# Nanobody variants against the transcriptional regulator SlyA

Target, SlyA from Alphaproteobacteria: MSAQPMEHLFGFLLNDISRLMRARFDSQARKWGLNRSQWRVLVFLARSEGINQSGLAETIEVDRMTIGRMLDRLQASGWIERRPDVSDRRVHRLYLTKKARPLLDKMIVVANEVQEEALARLSVDDRDRLRGLLTVILDNMSALQAANDAAGARQAVRRSGDVD

Starting nanobody (VHH): EVQLVESGGGVVQPGGSLRLSCAASGFTFSKFRMSWVRQAPGKGPEWVSSINRLGNYTLYADSVKGRFTISRDNSKNTLYLQMNSLRPEDTALYYCARDFYFMFIYWTEYSSQGTLVTVSS

Co-folded model of the target and the binder:
């Protein structure tokens, strides 16, 4: 394999590392009877307990019918529950059950183990340098996203006001 | 039930020192990365420092680097934050937090209690 400039390999490396780490976690999750869809919902819900179904669907980027079926299966298995919203009882908020908390802990421990395996050949100094460099990239991409969001909002306001 | 109980806060003059402790129970402490998070009055939560499972890799926010030291004792299920050269802007409610990191999803869980640090003349 010929050496290529770092910038040419960056997207490939990032994508493949992420994919391989996910595949390794999926292998462990199957031992608990969880497929990829199920553990993804549980992790995202754990981060955002109290979110409604629409909000969770947006967060994990799945359509409304798909998320509904996922939630129905997880509720039937005793992993999640739906509670009426305090201010609008027609709205249901999503929560992990008590049964799910020990499972979430196991999932996080395994995810951390996968990360440590991925970094195993890096020294402490190399890990610190890698973190710093990745943070620079993340900050740049976040700034670009913020600029796009502001531009989109300004265009929407201009169109609404211009239609006069 | 997971419990994180912070202690060691108080009132101190600028330039002073405090050592915060966090007693953990209800989970396998040695298997989790831990963090300190603080919340100043009227502001949102701010990450302060993190430490890996073994205690041999630490990270600090730029605002506290060189002044604060995070450590852990896995045999006592305890997390620590040594805070030196304290400044008025360090005034905040400090929370011990359990890190939830999965792939590219990160959040923390911390108690509603925290320990109050007030730095004033």
């Amino acid at each position: 394999m010929s050496a290529q400039p770092m910038e040419h390999l960056f997207g490939f490396l990032l994508n493949d590392i992420s994919r391989l780490m996910r595949a390794r976690f999926d292998s462990q999750a199957r031992k608990w009877g969880l497929n990829r869809s199920q553990w993804r919902v549980l992790v995202f819900l754990a981060r955002s307990e109290g979110i409604n179904q629409s909000g969770l669907a947006e967060t994990i980027e799945v359509d409304r019918m798909t998320i509904g079926r996922m939630l129905d299966r997880l509720q039937a298995s005793g992993w999640i529950e739906r509670r009426p919203d305090v201010s609008d009882r027609r709205v249901h908020r999503l929560y992990l059950t008590k049964k799910a908390r020990p499972l979430l802990d196991k999932m996080i421990v395994v995810a951390n183990e996968v990360q440590e395996e991925a970094l195993a050949r890096l020294s402490v100094d190399d890990r610190d340098r890698l973190r710093g460099l990745l943070t620079v990239i993340l900050d740049n991409m976040s700034a670009l996203q913020a600029a796009n969001d502001a531009a989109g909002a300004r265009q929407a306001v201009r169109r609404s006001g211009d239609v006069d | 039930e997971v419990q994180l109980v912070e202690s060691g806060g108080g009132v101190v003059q600028p330039g002073g020192s405090l050592r915060l402790s966090c007693a953990a129970s209800g989970f396998t402490f040695s298997k989790f990365r831990m963090s300190w998070v603080r919340q100043a009055p009227g502001k949102g939560p701010e990450w302060v420092s993190s430490i890996n499972r073994l205690g041999n890799y630490t990270l600090y926010a730029d605002s506290v680097k060189g002044r604060f030291t995070i450590s852990r004792d896995n045999s006592k299920n305890t997390l620590y934050l040594q805070m030196n050269s304290l400044r008025p802007e360090d005034t905040a409610l400090y929370y011990c937090a359990r890190d939830f990191y999965f792939m590219f999803i990160y959040w923390t869980e911390y108690s509603s209690q925290g320990t109050l640090v007030t730095v004033s003349s």

Residues are numbered sequentially along each chain, without an antibody numbering scheme. All structures and binding effects described here were computed, not measured.

The site lay on the target's helices. From the nanobody's CDR3 loop, Phe102 reached a hydrophobic cluster of target Phe25, Trp39, Val43, Ile108 and Ala111, with binder Phe100, Met103, Ile105 and Trp107 packed nearby. Binder Arg98 and Glu109 formed salt bridges with target Asp105 and Arg101, respectively. Hydrogen bonds joined binder Tyr101 to target Gln115 and binder Tyr57 to target Asp128.

Each candidate was built from, and compared with, the best design so far, called the reference. Initially this was the starting nanobody.

## 1. R98H and M103E

With R98H and M103E, predicted binding got far worse, and the pair was dropped. In the reference, binder Arg98 paired with target Asp105, and binder Met103 lay against target Met21 and Arg22. The candidate could not be placed reliably. Mostly neutral histidine may have lost the salt bridge, and glutamate may have suited the packing site poorly, but the effects could not be separated.

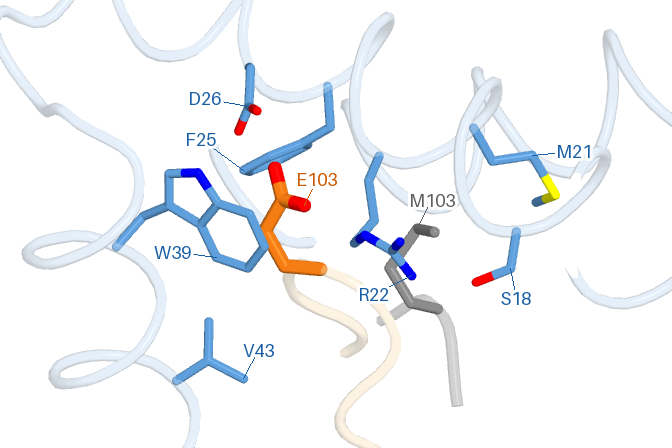
M103E overlaid on the reference pose, with the old side chain gray, the new one orange, and target residues including Met21, Arg22 and Phe25 blue. Dashes in these pictures mark polar contacts in a single prediction; the text counts only contacts that most of the models share.

## 2. W107Q

Predicted binding by the W107Q candidate trailed that of the reference, so tryptophan stayed. Its broad indole ring had covered target Val43, Ala46 and Arg47. No dependable model of the new complex emerged, but a narrower, polar glutamine probably covered that surface less well.

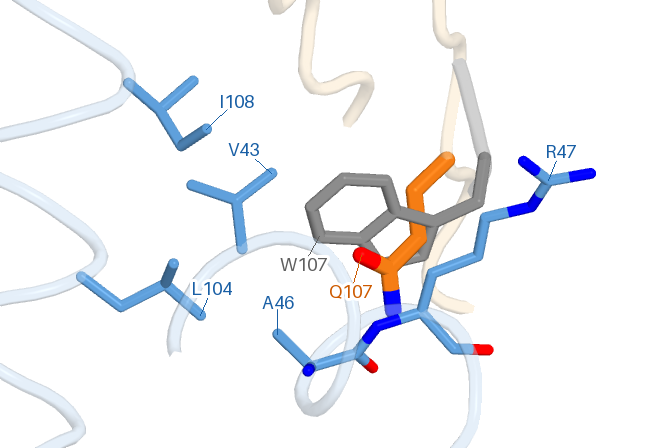
W107Q overlaid on the reference pose, near target Val43, Ala46 and Arg47.

## 3. F100W and W107Q

With F100W and W107Q together, the complex was expected to form less readily, and neither was kept. Binder Phe100 had rested on target Leu104 and Ile108, and binder Trp107 on the helix bearing target Ala46. The new contacts were uncertain. Since W107Q was already unfavorable alone, the result suggested only that a larger ring at position 100 did not make up for it.

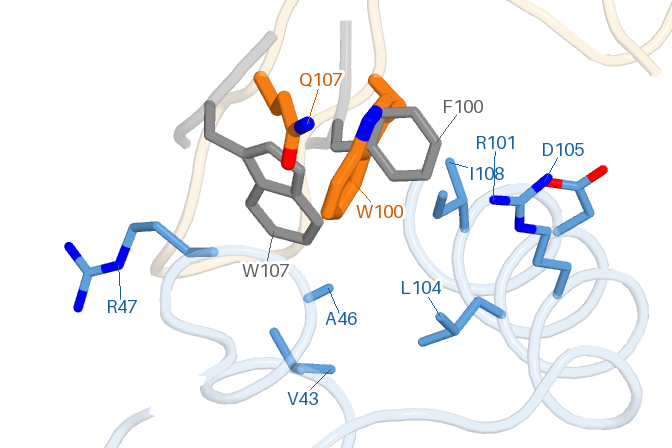
F100W and W107Q, with target Val43, Ala46, Arg47, Leu104 and Ile108.

## 4. W107Y and E109D

Relative to the reference, the candidate with W107Y and E109D was predicted to bind worse and was set aside. Its placement was unresolved. Tyrosine offered less ring surface than tryptophan to target Val43, Ala46 and Arg47, while the shorter aspartate might have struggled to reach target Arg101. Either conservative change could have been responsible.

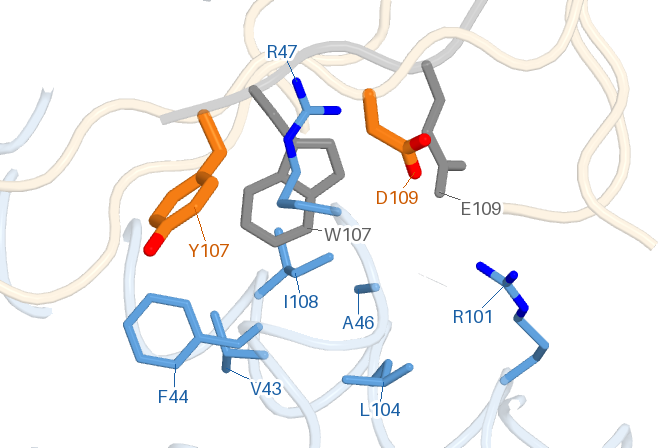
W107Y and E109D, with target Val43, Ala46, Arg47 and Arg101.

## 5. F102R

Carrying F102R, the binder was severely impaired in predicted binding, and the reference stood. Binder Phe102 had nestled among target Phe25, Trp39, Val43, Ile108 and Ala111. The candidate gave no trustworthy geometry, but the likely cost was burying a charge among nonpolar side chains while giving up aromatic packing.

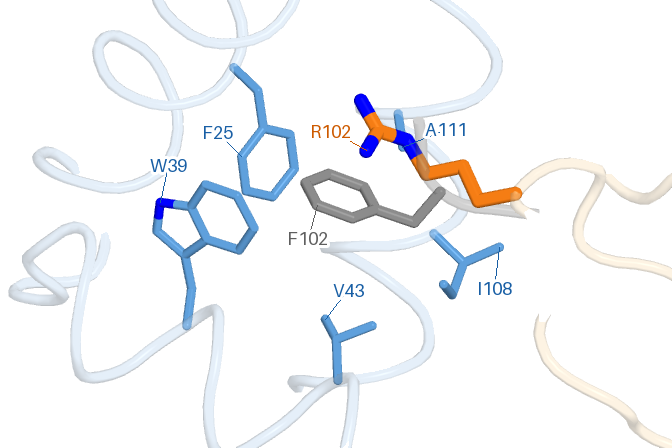
F102R overlaid on the reference pose, among target Phe25, Trp39, Val43, Ile108 and Ala111.

## 6. R98K

For R98K, computed affinity was similar to that of the reference, which remained in place. Lysine preserved the salt bridge to target Asp105 and no longer showed arginine's close approach to the like charge of target Arg101. That relief brought no evident gain, and either positive side chain appeared adequate.

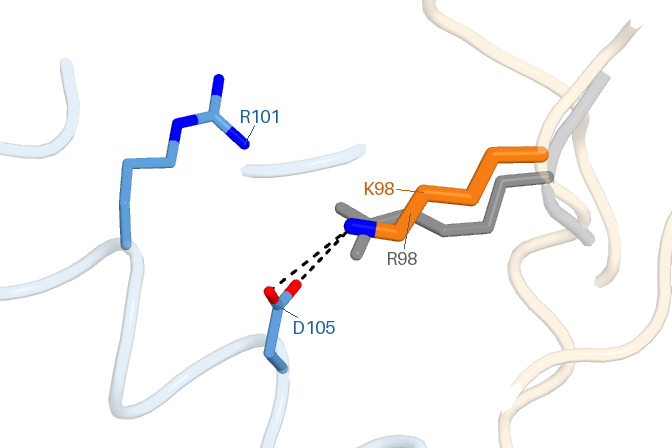
R98K beside target Arg101 and Asp105.

## 7. R98E

When it came to R98E, predicted binding got far worse, and arginine was retained. No reliable pose was found. Glutamate might in principle have paired with target Arg101, but it also put a negative charge where the partner of target Asp105 had been. Alongside the tolerated lysine, this suggested that complementing Asp105 mattered more.

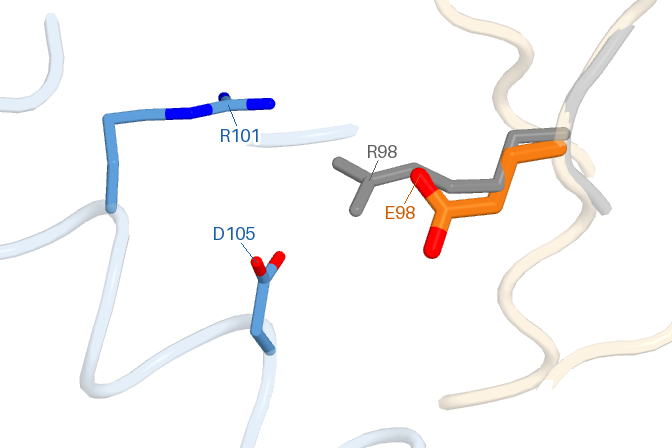
R98E overlaid on the reference pose, beside target Arg101 and Asp105.

## 8. W107S

Modelled binding by the W107S candidate fell short of the reference, and it was discarded. Its contacts could not be assigned with confidence. Serine was presumably too small to span target Val43, Ala46 and Arg47, which agreed with the glutamine result in pointing to a need for broad packing here.

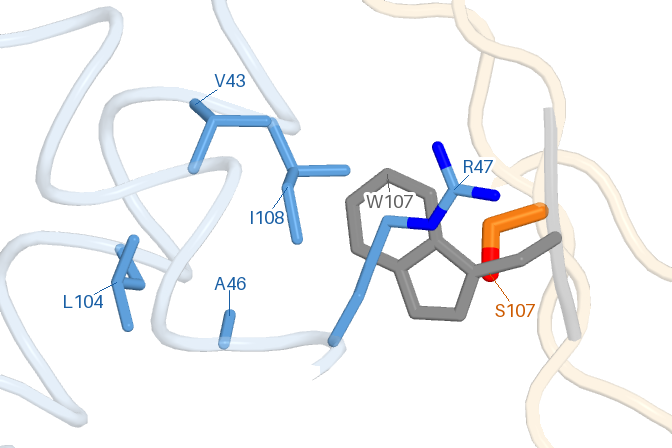
W107S near target Val43, Ala46 and Arg47.

## 9. F100M and M103W

After F100M and M103W, the complex was predicted to form far more readily, and this candidate became the reference. Binder Met100 touched target Leu104 and Ile108, as phenylalanine had. Binder Trp103 kept methionine's contacts with target Met21 and Arg22, extended to Phe25, Ala111 and Val114, and hydrogen-bonded to the Ala111 backbone. Elsewhere, binder Trp107 lost contact with target Val43.

The indole seemed to fill space between helices while satisfying its ring NH. This was a plausible source of the gain, although neither mutation was tested alone, so the credit belonged to the pair.

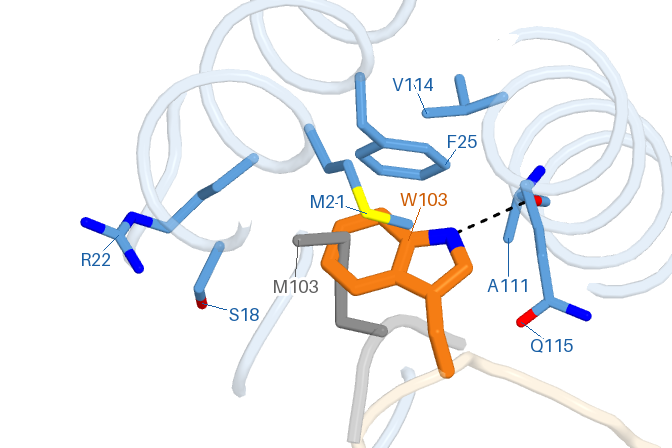
M103W among target Met21, Arg22, Phe25, Ala111 and Val114.

## 10. W103F and W107S

Against the new reference, the combination of W103F and W107S was predicted to bind far worse, so both tryptophans stayed. The bound arrangement was uncertain. Phenylalanine could not donate the hydrogen bond to target Ala111, and serine probably gave up packing on target Ala46 and Arg47. The drop exceeded that for W107S alone, hinting at a cost from W103F, though the backgrounds differed.

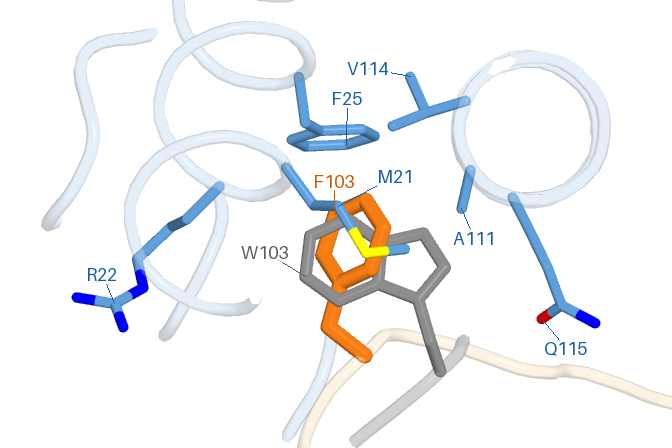
W103F with target Met21, Phe25, Ala111 and Val114.

## 11. F104Y

Carrying F104Y, the binder was essentially unchanged in predicted binding, and the mutation was not adopted. Binder Phe104 had contacted target Trp39 and Phe44, whereas tyrosine met only Phe44. The position apparently tolerated both the added hydroxyl and the reduced contact.

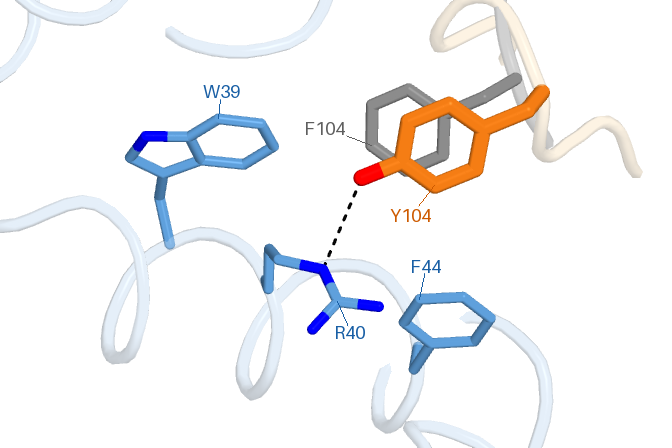
F104Y near target Trp39, Arg40 and Phe44.

## 12. D99V and W107I

For D99V with W107I, computed affinity was far lower, and the reference was kept. Binder Asp99 had only grazed target Ile108, while binder Trp107 lay on target Ala46 and Arg47. No convincing complex was obtained. Branched isoleucine may have been a poor substitute for a flat ring, or losing aspartate may have altered the loop's shape.

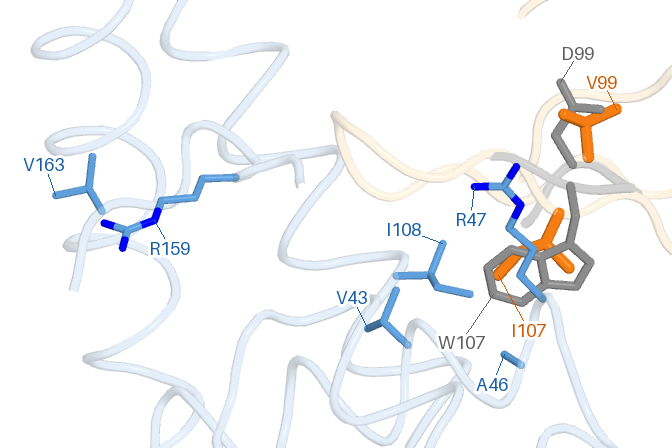
W107I and D99V, with target residues including Val43, Ala46, Arg47 and Ile108.

## 13. R33Y

With R33Y, predicted binding got better, and the mutation joined F100M and M103W in the reference. Binder Arg33 had made only glancing contact with target Asn112. Tyrosine packed against target Asn112 and Glu116 and hydrogen-bonded to Glu116. Although arginine might seem the natural partner for an acidic patch, a rigid ring tipped with a hydroxyl apparently fitted this helix face better.

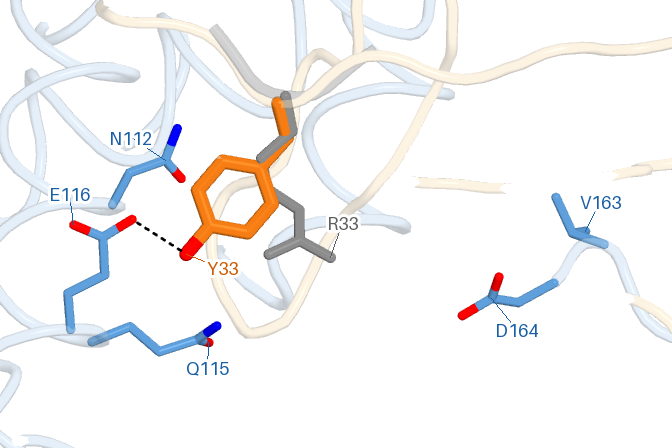
R33Y near target Asn112, Gln115 and Glu116.

## 14. Y106F

Predicted binding by the Y106F candidate lagged behind the reference, so tyrosine was retained. Both side chains merely brushed target Arg47, and the contacts did not explain why removing the hydroxyl mattered.

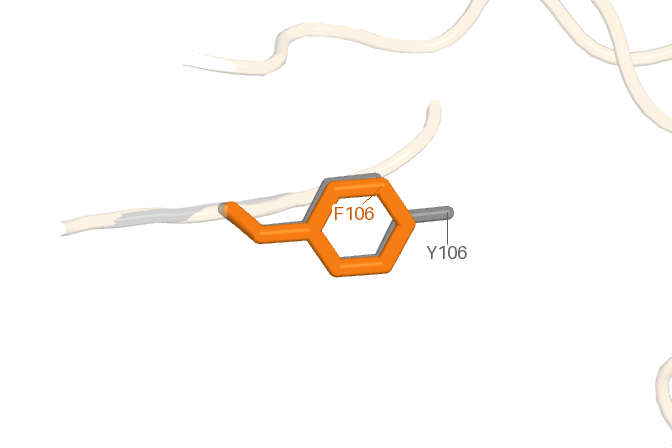
Y106F, with no target residue close enough to be drawn.

## 15. Y57I and W103I

With Y57I and W103I, the complex was expected to form far less readily, and both were rejected. Binder Tyr57 had packed along target Val124, Arg127 and Asp128 and hydrogen-bonded to Asp128, but isoleucine reached only Val124. Binder Ile103 held on to target Met21 alone, losing tryptophan's wider packing and its bond to the target Ala111 backbone. A salt bridge in the reference between binder Lys31 and target Glu113 also disappeared. Hydrophobicity without reach or hydrogen bonding seemed insufficient, though each mutation's share was unknown.

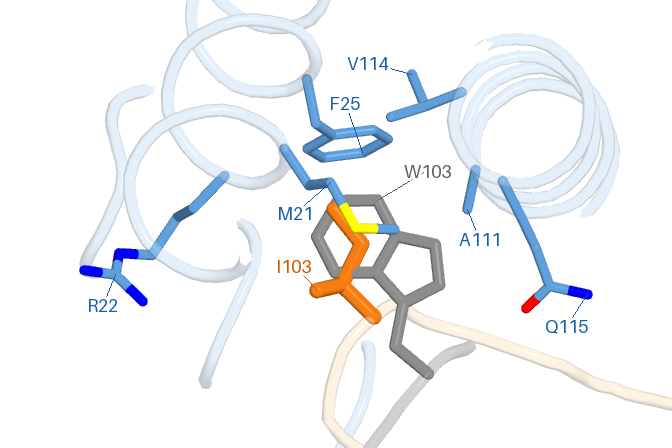
W103I with target Met21, Arg22, Phe25, Ala111 and Val114.

## 16. W103F and W107R

Relative to the reference, the candidate with W103F and W107R was predicted to bind far worse and was not carried forward. Its position on the target was unclear. Phenylalanine again lacked a donor for target Ala111. Binder Trp107 by now lay against target Ala46, Arg47 and Leu104, where arginine may have both packed poorly and been repelled by Arg47.

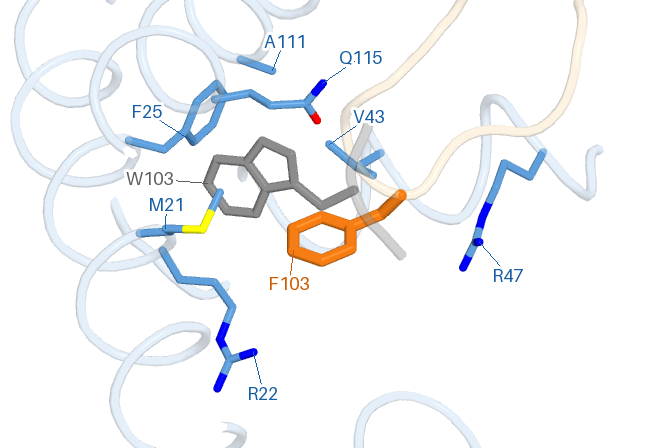
W103F with target residues including Met21, Arg22, Phe25 and Ala111.

## 17. F32L

Carrying F32L, the binder was about level with the reference in predicted binding, and phenylalanine stayed. Leucine kept the contacts with target Ile108 and Val109 but not Asp105. Binder Tyr33 gained packing on target Gln115, while binder Lys31 lost its bridge to target Glu113 and binder Phe102 lost touch with target Trp39. These shifts were either minor or roughly offsetting.

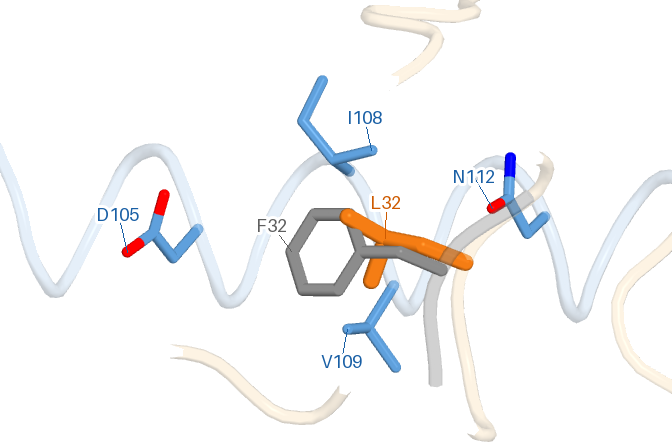
F32L near target Asp105, Ile108, Val109 and Asn112.

## The best design

Candidate 13, carrying R33Y, F100M and M103W, ranked highest and was predicted to bind far better than the starting nanobody. Confidence in its modelled interface was moderate.

Final sequence: EVQLVESGGGVVQPGGSLRLSCAASGFTFSKFYMSWVRQAPGKGPEWVSSINRLGNYTLYADSVKGRFTISRDNSKNTLYLQMNSLRPEDTALYYCARDMYFWFIYWTEYSSQGTLVTVSS

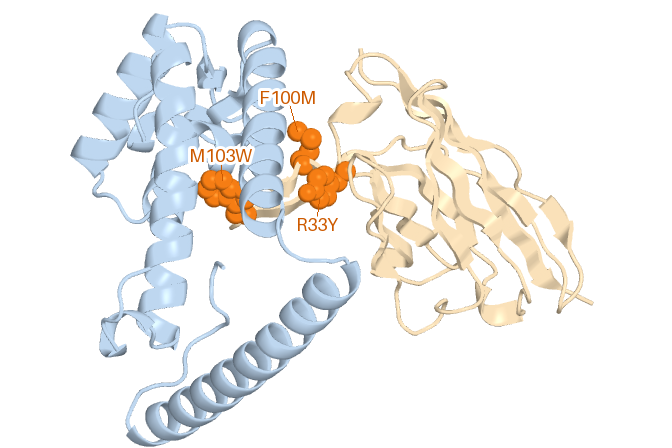
The final complex, with the target pale blue, the binder pale orange, and the side chains changed by R33Y, F100M and M103W as orange spheres.

## What SlyA wants from a binder

The predictions favored a CDR3 loop that laid large nonpolar side chains across the target's helices. Binder Phe102 occupied the hydrophobic cluster, Trp103 combined broad packing with a hydrogen bond to the target Ala111 backbone, and binder Trp107 covered target Ala46 and Arg47. The gain with binder Trp103 was seen only together with Met100.

Around this core, they favored a positive residue at binder position 98 facing target Asp105, and tyrosine at position 33 reaching target Glu116. The best design also kept binder Tyr57 against target Asp128 and binder Glu109 against target Arg101, though neither was varied alone. Tyrosine was preferred over phenylalanine at binder position 106 for unclear reasons, while R98K, F104Y and F32L were tolerated without benefit.

The predictions argued against arginine at binder position 102, a negative charge at 98, and smaller polar residues at 107. Every candidate that gave up either of these two tryptophans ranked lower, even when the replacement was aromatic or hydrophobic, although most of those carried a second mutation.